A binder for the bacterial antitoxin HicB faced two kinds of chemistry at one site. The edge of a β-strand offered backbone groups for hydrogen bonding, flanked by tryptophan and leucine, while a neighbouring helix mixed nonpolar side chains with acidic ones. An 87-residue minibinder had to accommodate both surfaces with a single fold. Every structure and outcome here was computed, and none was measured in a laboratory.

The target sequence was: MPVDRYTYSVAWTSEANEHVATCLEFPSLSWLGEDEIEALRGIRSLVAETVEDMRANGEAVPAPSSARDSGQRPTE

The starting binder was: QLRPAIYVDVDKGYIYVRLGGQYIRIRLPKVETEEDRELVRRRIRRLAEVAGGEGVYVTAEPIPPAAIAEFERNYRVTLKIIRRYLQ

Modelled complex:
């Protein structure tokens, strides 16, 4: 599930007097709330719904920015 | 329980959808044509209709816009979330 591997951030802003939760892979989406944990849950839920919509419409879902580079660990 | 409310910040380029004590915030698209403007107007009106209210809020700091296709996707998802909240 790529939603579990996306990069989420939460930061407090004095301008809004709120926590702002964002997702690196979906920069046009954010979720604001007084509680840091609830804002994080909100953005995660919003991104999950967005991925569902993309798949239903045949749109390519972004790869997580955390995806492996070419430096895979050697097999032992 | 507070009804959802729609606020538009045209200077910062966001739509805010209030859900109780929290907000969805999505980027407005760059409006380059009259067709783009009418599309955005219709989507904001529809969000307001489903939410049962509307509002306009203006601030001074511009931010880079989203692509139209991305905005349309965010609009569909936001409608779904509003409807679920009202159930």
């Amino acid at each position: 599930m790529p939603v579990d591997r996306y990069t989420y951030s939460v930061a407090w802003t004095s301008e809004a007097n709120e926590h702002v939760a964002t997702c690196l892979e979906f920069p046009s989406l954010s979720w604001l709330g007084e509680d840091e944990i609830e804002a994080l849950r909100g953005i995660r839920s919003l991104v999950a719904e967005t991925v569902e919509d993309m798949r239903a419409n045949g749109e390519a879902v972004p790869a997580p920015s955390s995806a492996r580079d070419s430096g895979q660990r050697p097999t032992e | 329980q507070l009804r959802p409310a729609i606020y538009v910040d045209v200077d910062k380029g966001y739509i805010y959808v209030r859900l109780g004590g929290q907000y969805i915030r999505i980027r407005l698209p760059k409006v380059e044509t009259e067709e783009d403007r009418e599309l955005v107007r219709r989507r904001i009106r529809r969000l307001a209709e489903v939410a049962g209210g509307e509002g306009v809020y203006v601030t001074a700091e511009p931010i880079p816009p989203a692509a139209i296709a991305e905005f349309e996707r965010n609009y569909r998802v936001t409608l779904k979330i509003i409807r679920r909240y009202l159930q």

The binder's third strand paired with target Ser28, Ser30 and Leu32, and its second helix lay against target residues from Leu46 to Glu59. Each step edited the parent sequence, meaning the best binder so far. All edited positions belong to the binder.

The first step put proline in place of Ala67, threonine in place of Glu70 and alanine in place of Arg84, and was predicted to strengthen binding. In the second helix, position 70 exchanged a hydrogen bond to target Ser28 for packing against target Glu76, and position 84 lost its salt bridge to target Glu49. The loop proline only grazed target Thr75. Removing a carboxylate near an acidic surface may have helped. All three edits were carried forward.

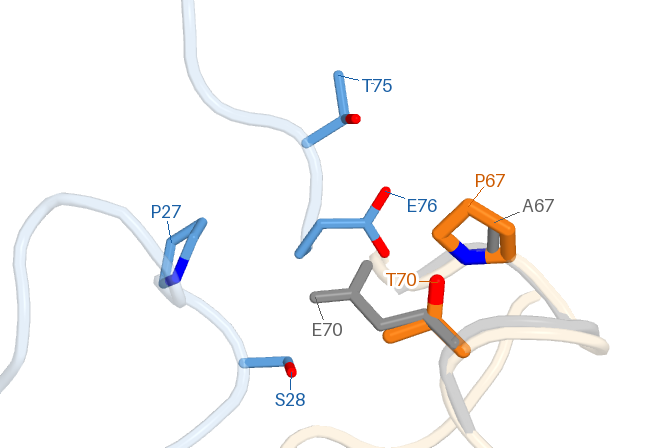
Thr70 and Pro67 near target Ser28, Thr75 and Glu76, with old side chains gray, new ones orange and target residues blue. Each close-up shows one of several predicted models, with close polar atoms joined by dashes; the text follows the consensus of the predictions, so the two can differ.

Histidine in place of Gln22, tyrosine in place of Ile24 and tyrosine in place of Arg73 greatly weakened predicted binding, leaving no reliable model of the complex. The two strand residues had rested on target Trp31. Arg73 had packed on target Thr50 and Met54 while forming salt bridges to target Glu59 and Glu76, a double role that uncharged tyrosine could not fill. The parent sequence was retained.

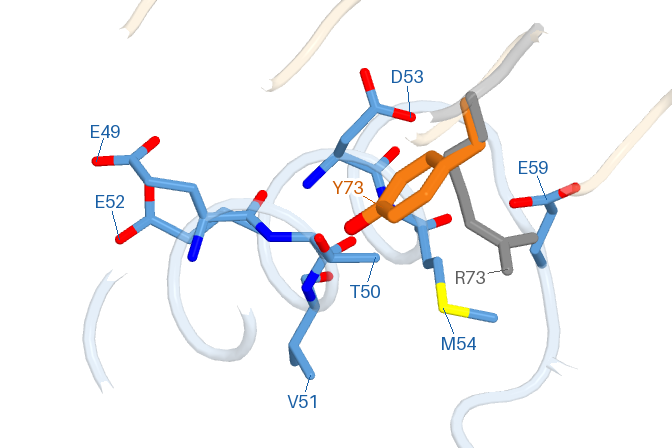
Tyr73, overlaid on the earlier pose, near target Thr50, Asp53, Met54 and Glu59.

Serine in place of Gly21, leucine in place of Gln22 and histidine in place of Arg73 were predicted to weaken binding sharply, and were discarded. The binder's placement again became uncertain. Loop residue Gly21 had made little contact, but leucine could not reproduce the hydrogen bond from Gln22 to target Trp31, and histidine, shorter and mostly neutral, was probably a poor substitute for arginine.

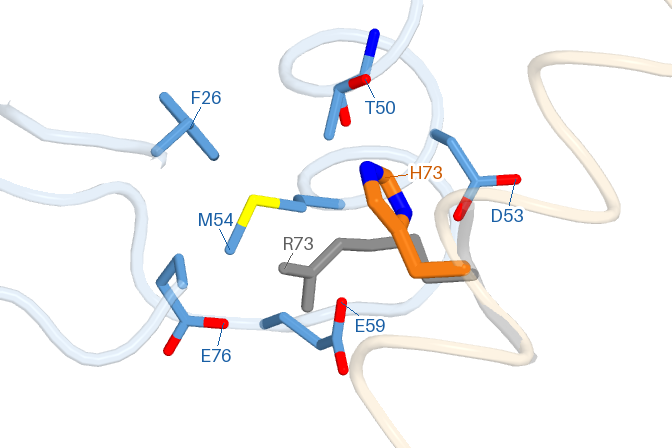
His73, overlaid on the earlier pose, near target Met54, Glu59 and Glu76.

Alanine in place of Arg27, with glutamates in place of Arg46 and Pro64, was predicted to strengthen binding greatly. Ala27 preserved both the backbone hydrogen bond and the packing with target Ser28, so neither required a long side chain. Positions 46, in the first helix, and 64, in a loop, had no lasting target contact before or after. The contacts left the gain unexplained, and all three edits entered the parent sequence.

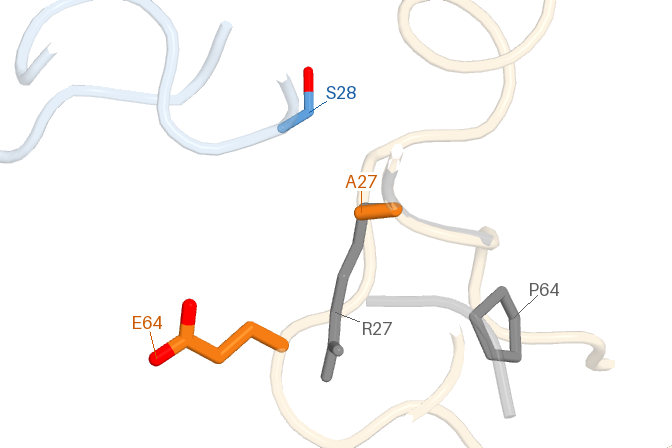
The Ala27 and Glu64 edits, with target Ser28.

Next came alanine in place of Gln22, glycine in place of Ile24 and lysine in place of Ala27, which weakened predicted binding. Ala22 still touched target Trp31 but lost the hydrogen bond, and Gly24 scarcely reached the ring. Lys27 added packing on target Pro27, while binder Arg25 lost a hydrogen bond from its backbone to target Ser30. Isoleucine favors strands and covers nonpolar surface well, so its removal plausibly contributed. The edits were dropped.

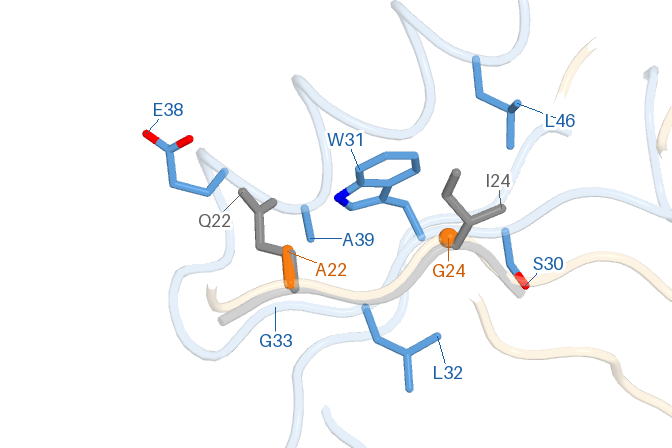
Ala22 and Gly24 near target Ser30, Trp31 and Leu46.

A large weakening of binding was predicted for methionine in place of Arg25, lysine in place of Ala66 and tyrosine in place of Arg76. Met25 kept the strand pairing and the packing on target Ser30 and Leu32, but lost arginine's additional hydrogen bonds to that serine. Tyr76 gave up the salt bridge to target Asp53 and found no other partner. Lys66, in a loop, gained packing on target Pro27, evidently too little to compensate. The parent sequence stood.

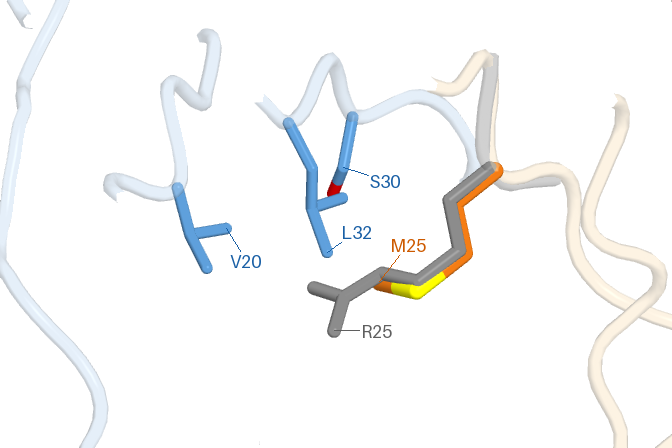
Met25 near target Val20, Ser30 and Leu32.

With methionine in place of Gln22, histidine in place of Ile26 and glycine in place of Arg76, predicted binding weakened severely and no dependable complex emerged. The edits removed the groups that had bonded to target Trp31 and Asp53. Ile26 had only brushed the target, but a polar ring there, or a flexible glycine in the helix, might have unsettled the binder's own fold. None was kept.

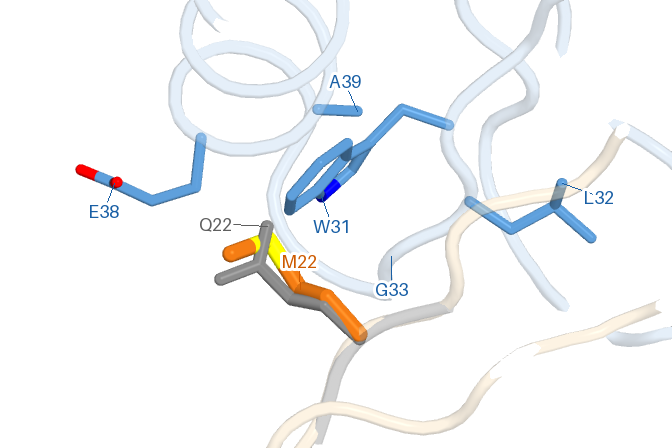
Met22 near target Trp31, Leu32 and Gly33.

Glutamate in place of Lys12, arginine in place of Ala27 and arginine in place of Ile81 were predicted to weaken binding substantially. At loop position 12, a salt bridge with target Glu15 became an encounter of like charges. Arg27 made the same contacts as alanine. Arg81 traded nonpolar packing on target Leu46 for bonds to target Ser45 and Glu49, and binder Leu19 lost contact with target Trp31. New polar contacts thus did not guarantee a better design, and the variant was set aside.

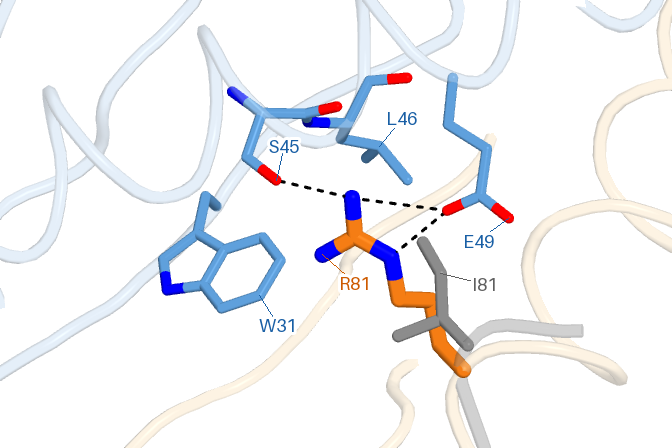
Arg81 near target Trp31, Ser45, Leu46 and Glu49.

Arginine in place of Gln22 and tryptophan in place of Tyr23 made predicted binding much weaker. Arg22 packed on target Trp31 without glutamine's hydrogen bond, and Trp23 kept the pairing and packing with target Leu32. Elsewhere, binder Leu19 came away from target Trp31, and binder Ile81 from target Leu46. The bulkier pair may have shifted the binder's seating, and was not adopted.

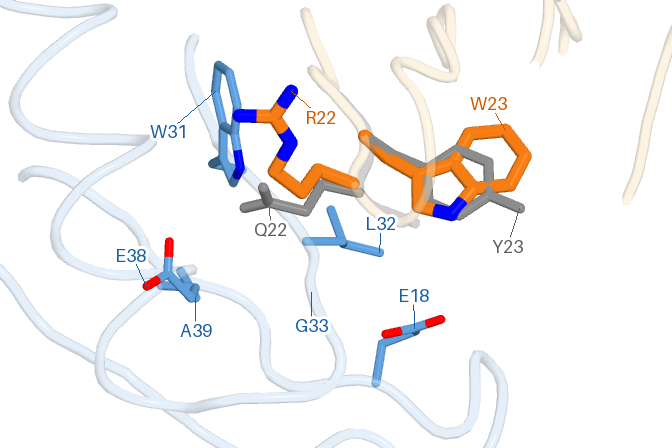
Trp23 and Arg22 near target Glu18, Trp31 and Leu32.

The following step placed methionine in place of Ile24, alanine in place of Ile26 and tyrosine in place of Arg76, and was predicted to weaken binding heavily. Met24 reached target Leu46 as well as Trp31, and Ala26 remained peripheral. However, the salt bridge to target Asp53 vanished, binder Tyr23 stopped packing on target Leu32, and binder Arg25 lost a hydrogen bond to target Ser30. Losing two β-branched residues may have loosened the strand. The parent sequence was unchanged.

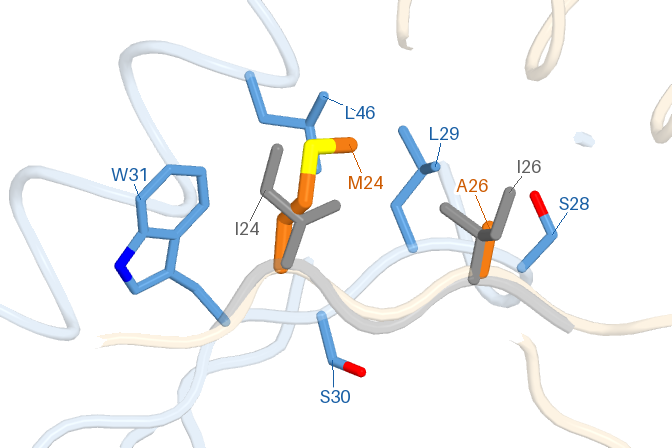
Met24 and Ala26 near target Leu29, Trp31 and Leu46.

Valine in place of Ile63 and arginine in place of Lys80 strengthened predicted binding. Arg80 kept the salt bridge to target Glu49 and added a hydrogen bond to its backbone, as suits a guanidinium group with several donors. Loop position 63 had no steady target contact, which made the arginine the likelier, though unproven, cause. Both edits were carried forward.

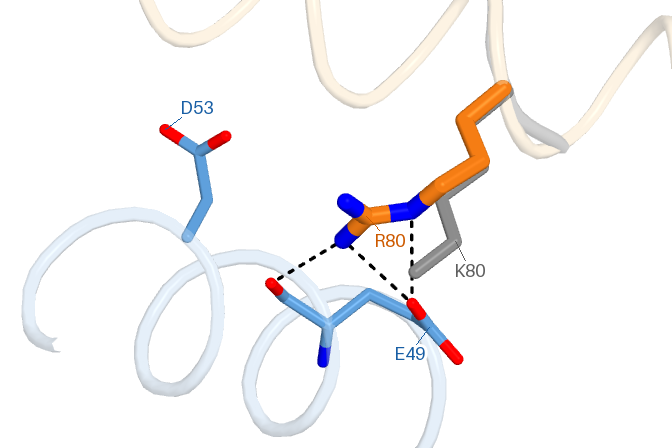
Arg80 near target Glu49 and Asp53.

Binding was predicted to strengthen with valine in place of Ile15, glycine in place of Gln22 and arginine in place of Ala84. Arg84 restored the salt bridge to target Glu49. Gly22 merely skimmed target Trp31, showing that glutamine's hydrogen bond was dispensable in this setting. Val15 made no lasting contact, but its neighbour in the second strand, Tyr16, now packed on target Leu32. Although binder Arg73 lost its packing on target Thr50, this variant became the parent sequence.

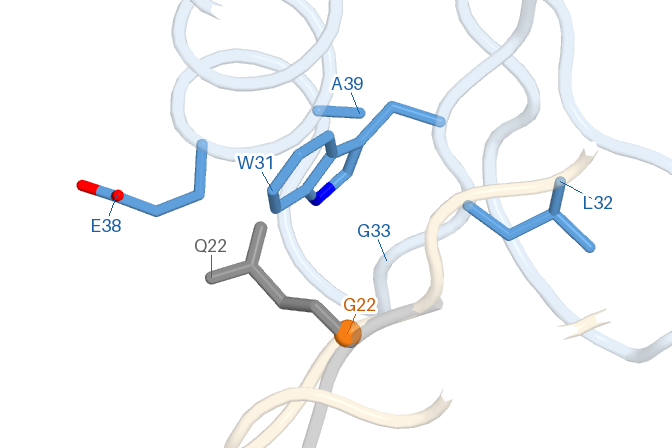
Gly22 near target Trp31, Leu32 and Gly33.

Glutamate in place of Asp36, aspartate in place of Thr59 and serine in place of Ala60 were predicted to strengthen binding. None of these positions, in the first helix and a loop, held a steady contact with the target, although binder Arg73 regained its packing on target Thr50. Any benefit was presumably indirect, perhaps through the binder's fold. All three were retained.

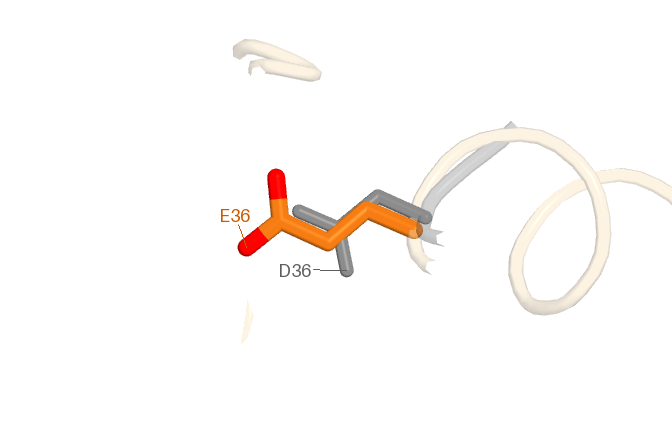
Glu36, with no target residue close enough to be drawn.

Phenylalanine in place of Leu19, valine in place of Arg73 and leucine in place of Val77 weakened predicted binding drastically, and the complex could not be modelled with confidence. Leu19 had barely met target Trp31. Val73 could form none of arginine's salt bridges, and leucine may have crowded the spot where Val77 had nestled against target Glu49, Thr50 and Asp53. The edits were abandoned.

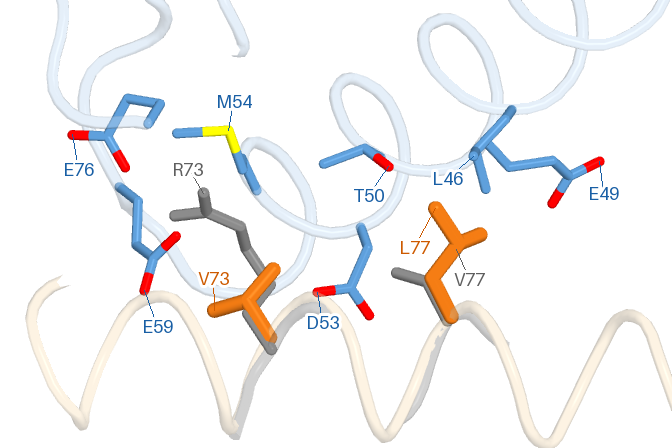
Leu77 and Val73, overlaid on the earlier pose, near target Thr50, Asp53 and Glu59.

Lysine in place of Arg25, methionine in place of Ile81 and glutamine in place of Arg84 left predicted binding essentially unchanged. Lys25 kept the strand pairing but lost the extra hydrogen bonds to target Ser30, just as methionine had, so those bonds seemed inessential. Met81 extended its packing from target Glu49 to Trp31 and Leu46. Gln84 lost the salt bridge to target Glu49, which binder Arg80 took up. Gains and losses may have cancelled, and the parent sequence stayed.

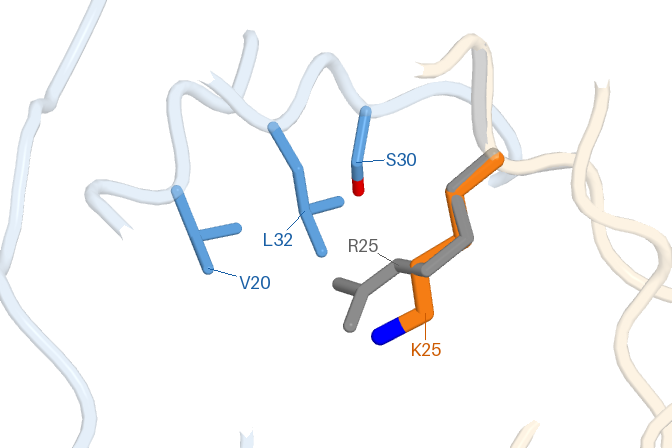
Lys25 near target Val20, Ser30 and Leu32.

Lysine in place of Gly22, alanine in place of Thr70 and tyrosine in place of Arg80 made little difference to predicted binding. Lys22 packed on target Trp31, so a long side chain could fit there. Ala70 largely withdrew from target Glu76, and Tyr80 lost the salt bridge that Arg80 had by then formed with target Asp53. These contacts appeared expendable in this combination, but the edits were not carried forward.

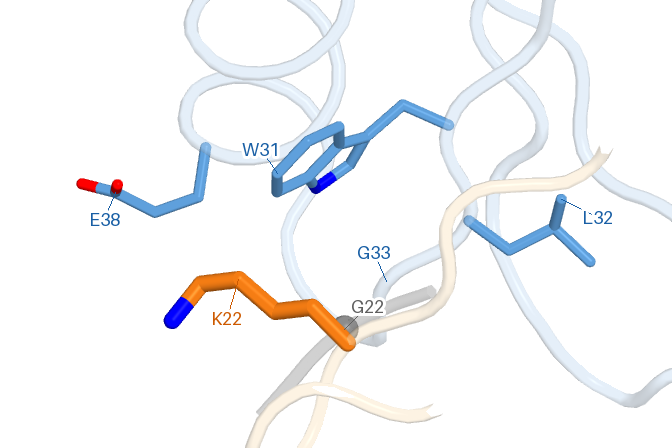
Lys22 near target Trp31, Leu32 and Glu38.

Isoleucine in place of Ala27, alanine in place of Val77 and phenylalanine in place of Arg80 were predicted to weaken binding markedly. Ile27 lost the backbone hydrogen bond to target Ser28, and Ala77 no longer reached target Asp53. Phe80 exchanged its salt bridge for packing on target Glu49. Since tyrosine had been tolerated at position 80, the frayed strand pairing and the smaller residue at 77 were likelier causes. The parent sequence was kept.

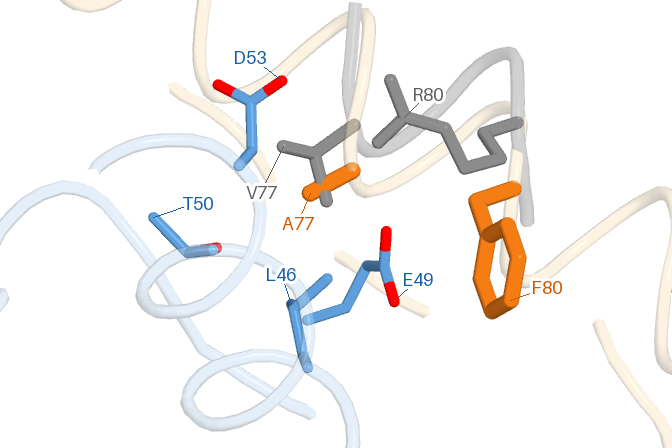
Ala77 and Phe80 near target Glu49, Thr50 and Asp53.

Predicted binding weakened steeply with leucine in place of Gly22, glycine in place of Arg73 and valine in place of Asn74, and no credible binding arrangement remained. Gly22 had made only glancing contacts. Glycine removed the whole side chain at 73, and valine could not supply the hydrogen bond from Asn74 to target Ser28. The helix had probably lost adjacent anchors, and the edits were rejected.

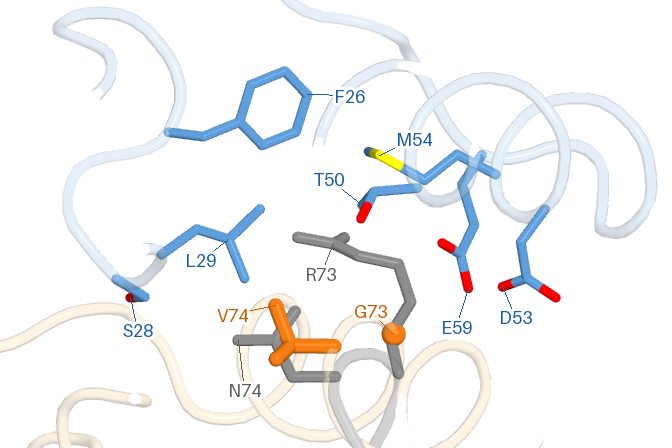
Gly73 and Val74 near target Ser28, Leu29, Met54 and Glu59.

Arginine in place of Lys12, phenylalanine in place of Tyr16 and tyrosine in place of Val77 were predicted to weaken binding greatly, with the binder's position left unresolved. Lys12 had hardly touched target Glu15, and Tyr16 had packed on target Leu32. Both of those edits were conservative, so suspicion fell on the large ring at 77, where the helices met closely. The variant was discarded.

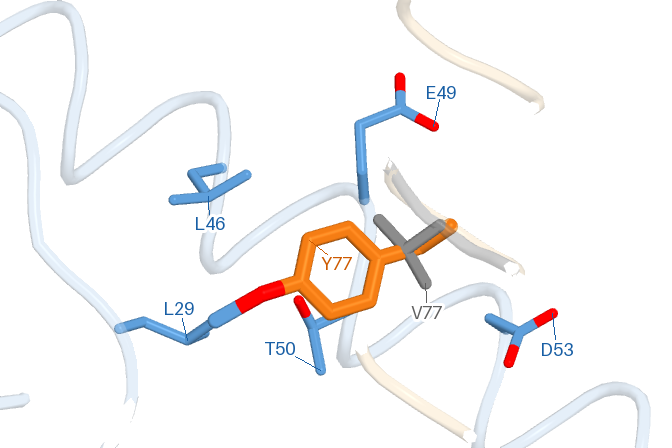
Tyr77 near target Leu46, Glu49, Thr50 and Asp53.

The best design was therefore the one that introduced Glu36, Asp59 and Ser60. Its interface was modelled with confidence, and it was predicted to bind much more strongly than the starting binder.

Its sequence was: QLRPAIYVDVDKGYVYVRLGGGYIRIALPKVETEEERELVRRRIRELAEVAGGEGVYVDSEPVEPAPIATFERNYRVTLRIIRRYLQ

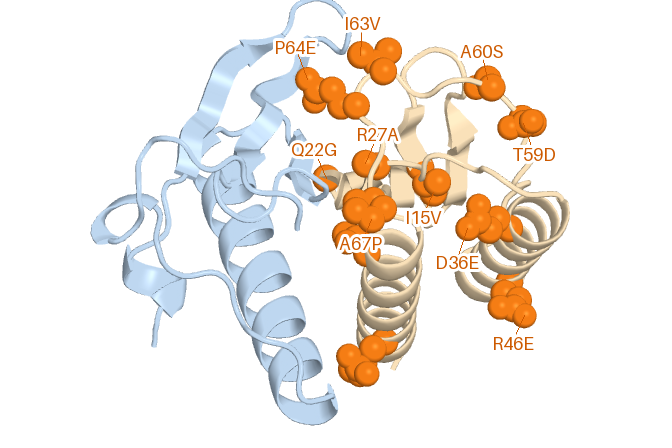
The final complex, with the target pale blue, the binder pale orange and side chains that differ from the start as orange spheres.

Because edits came in groups, the lessons for single positions remained inferences. Along the strand, the predictions favored unbroken backbone pairing of binder positions 23, 25 and 27 with target Leu32, Ser30 and Ser28. They favored tyrosines at 16 and 23 against target Leu32, isoleucine at 24 against target Trp31 and Leu46, arginine or lysine at 25, isoleucine at 26 and a small alanine at 27. Position 22 accepted glutamine, glycine or lysine.

Along the helix, the predictions favored Arg73, lying across target Thr50 and Met54 to reach its acidic partners, and Arg76, paired with target Asp53. They also favored the hydrogen bond of binder Asn74 to target Ser28, a compact valine at 77 and a nonpolar residue at 81. Arginines at 80 and 84 suited the acidic surface but were more replaceable. The edits to avoid, on these predictions, were removing the charge at 73 or 76, resizing Val77, enlarging Ala27, stripping the strand of its isoleucines and placing an acid beside target Glu15.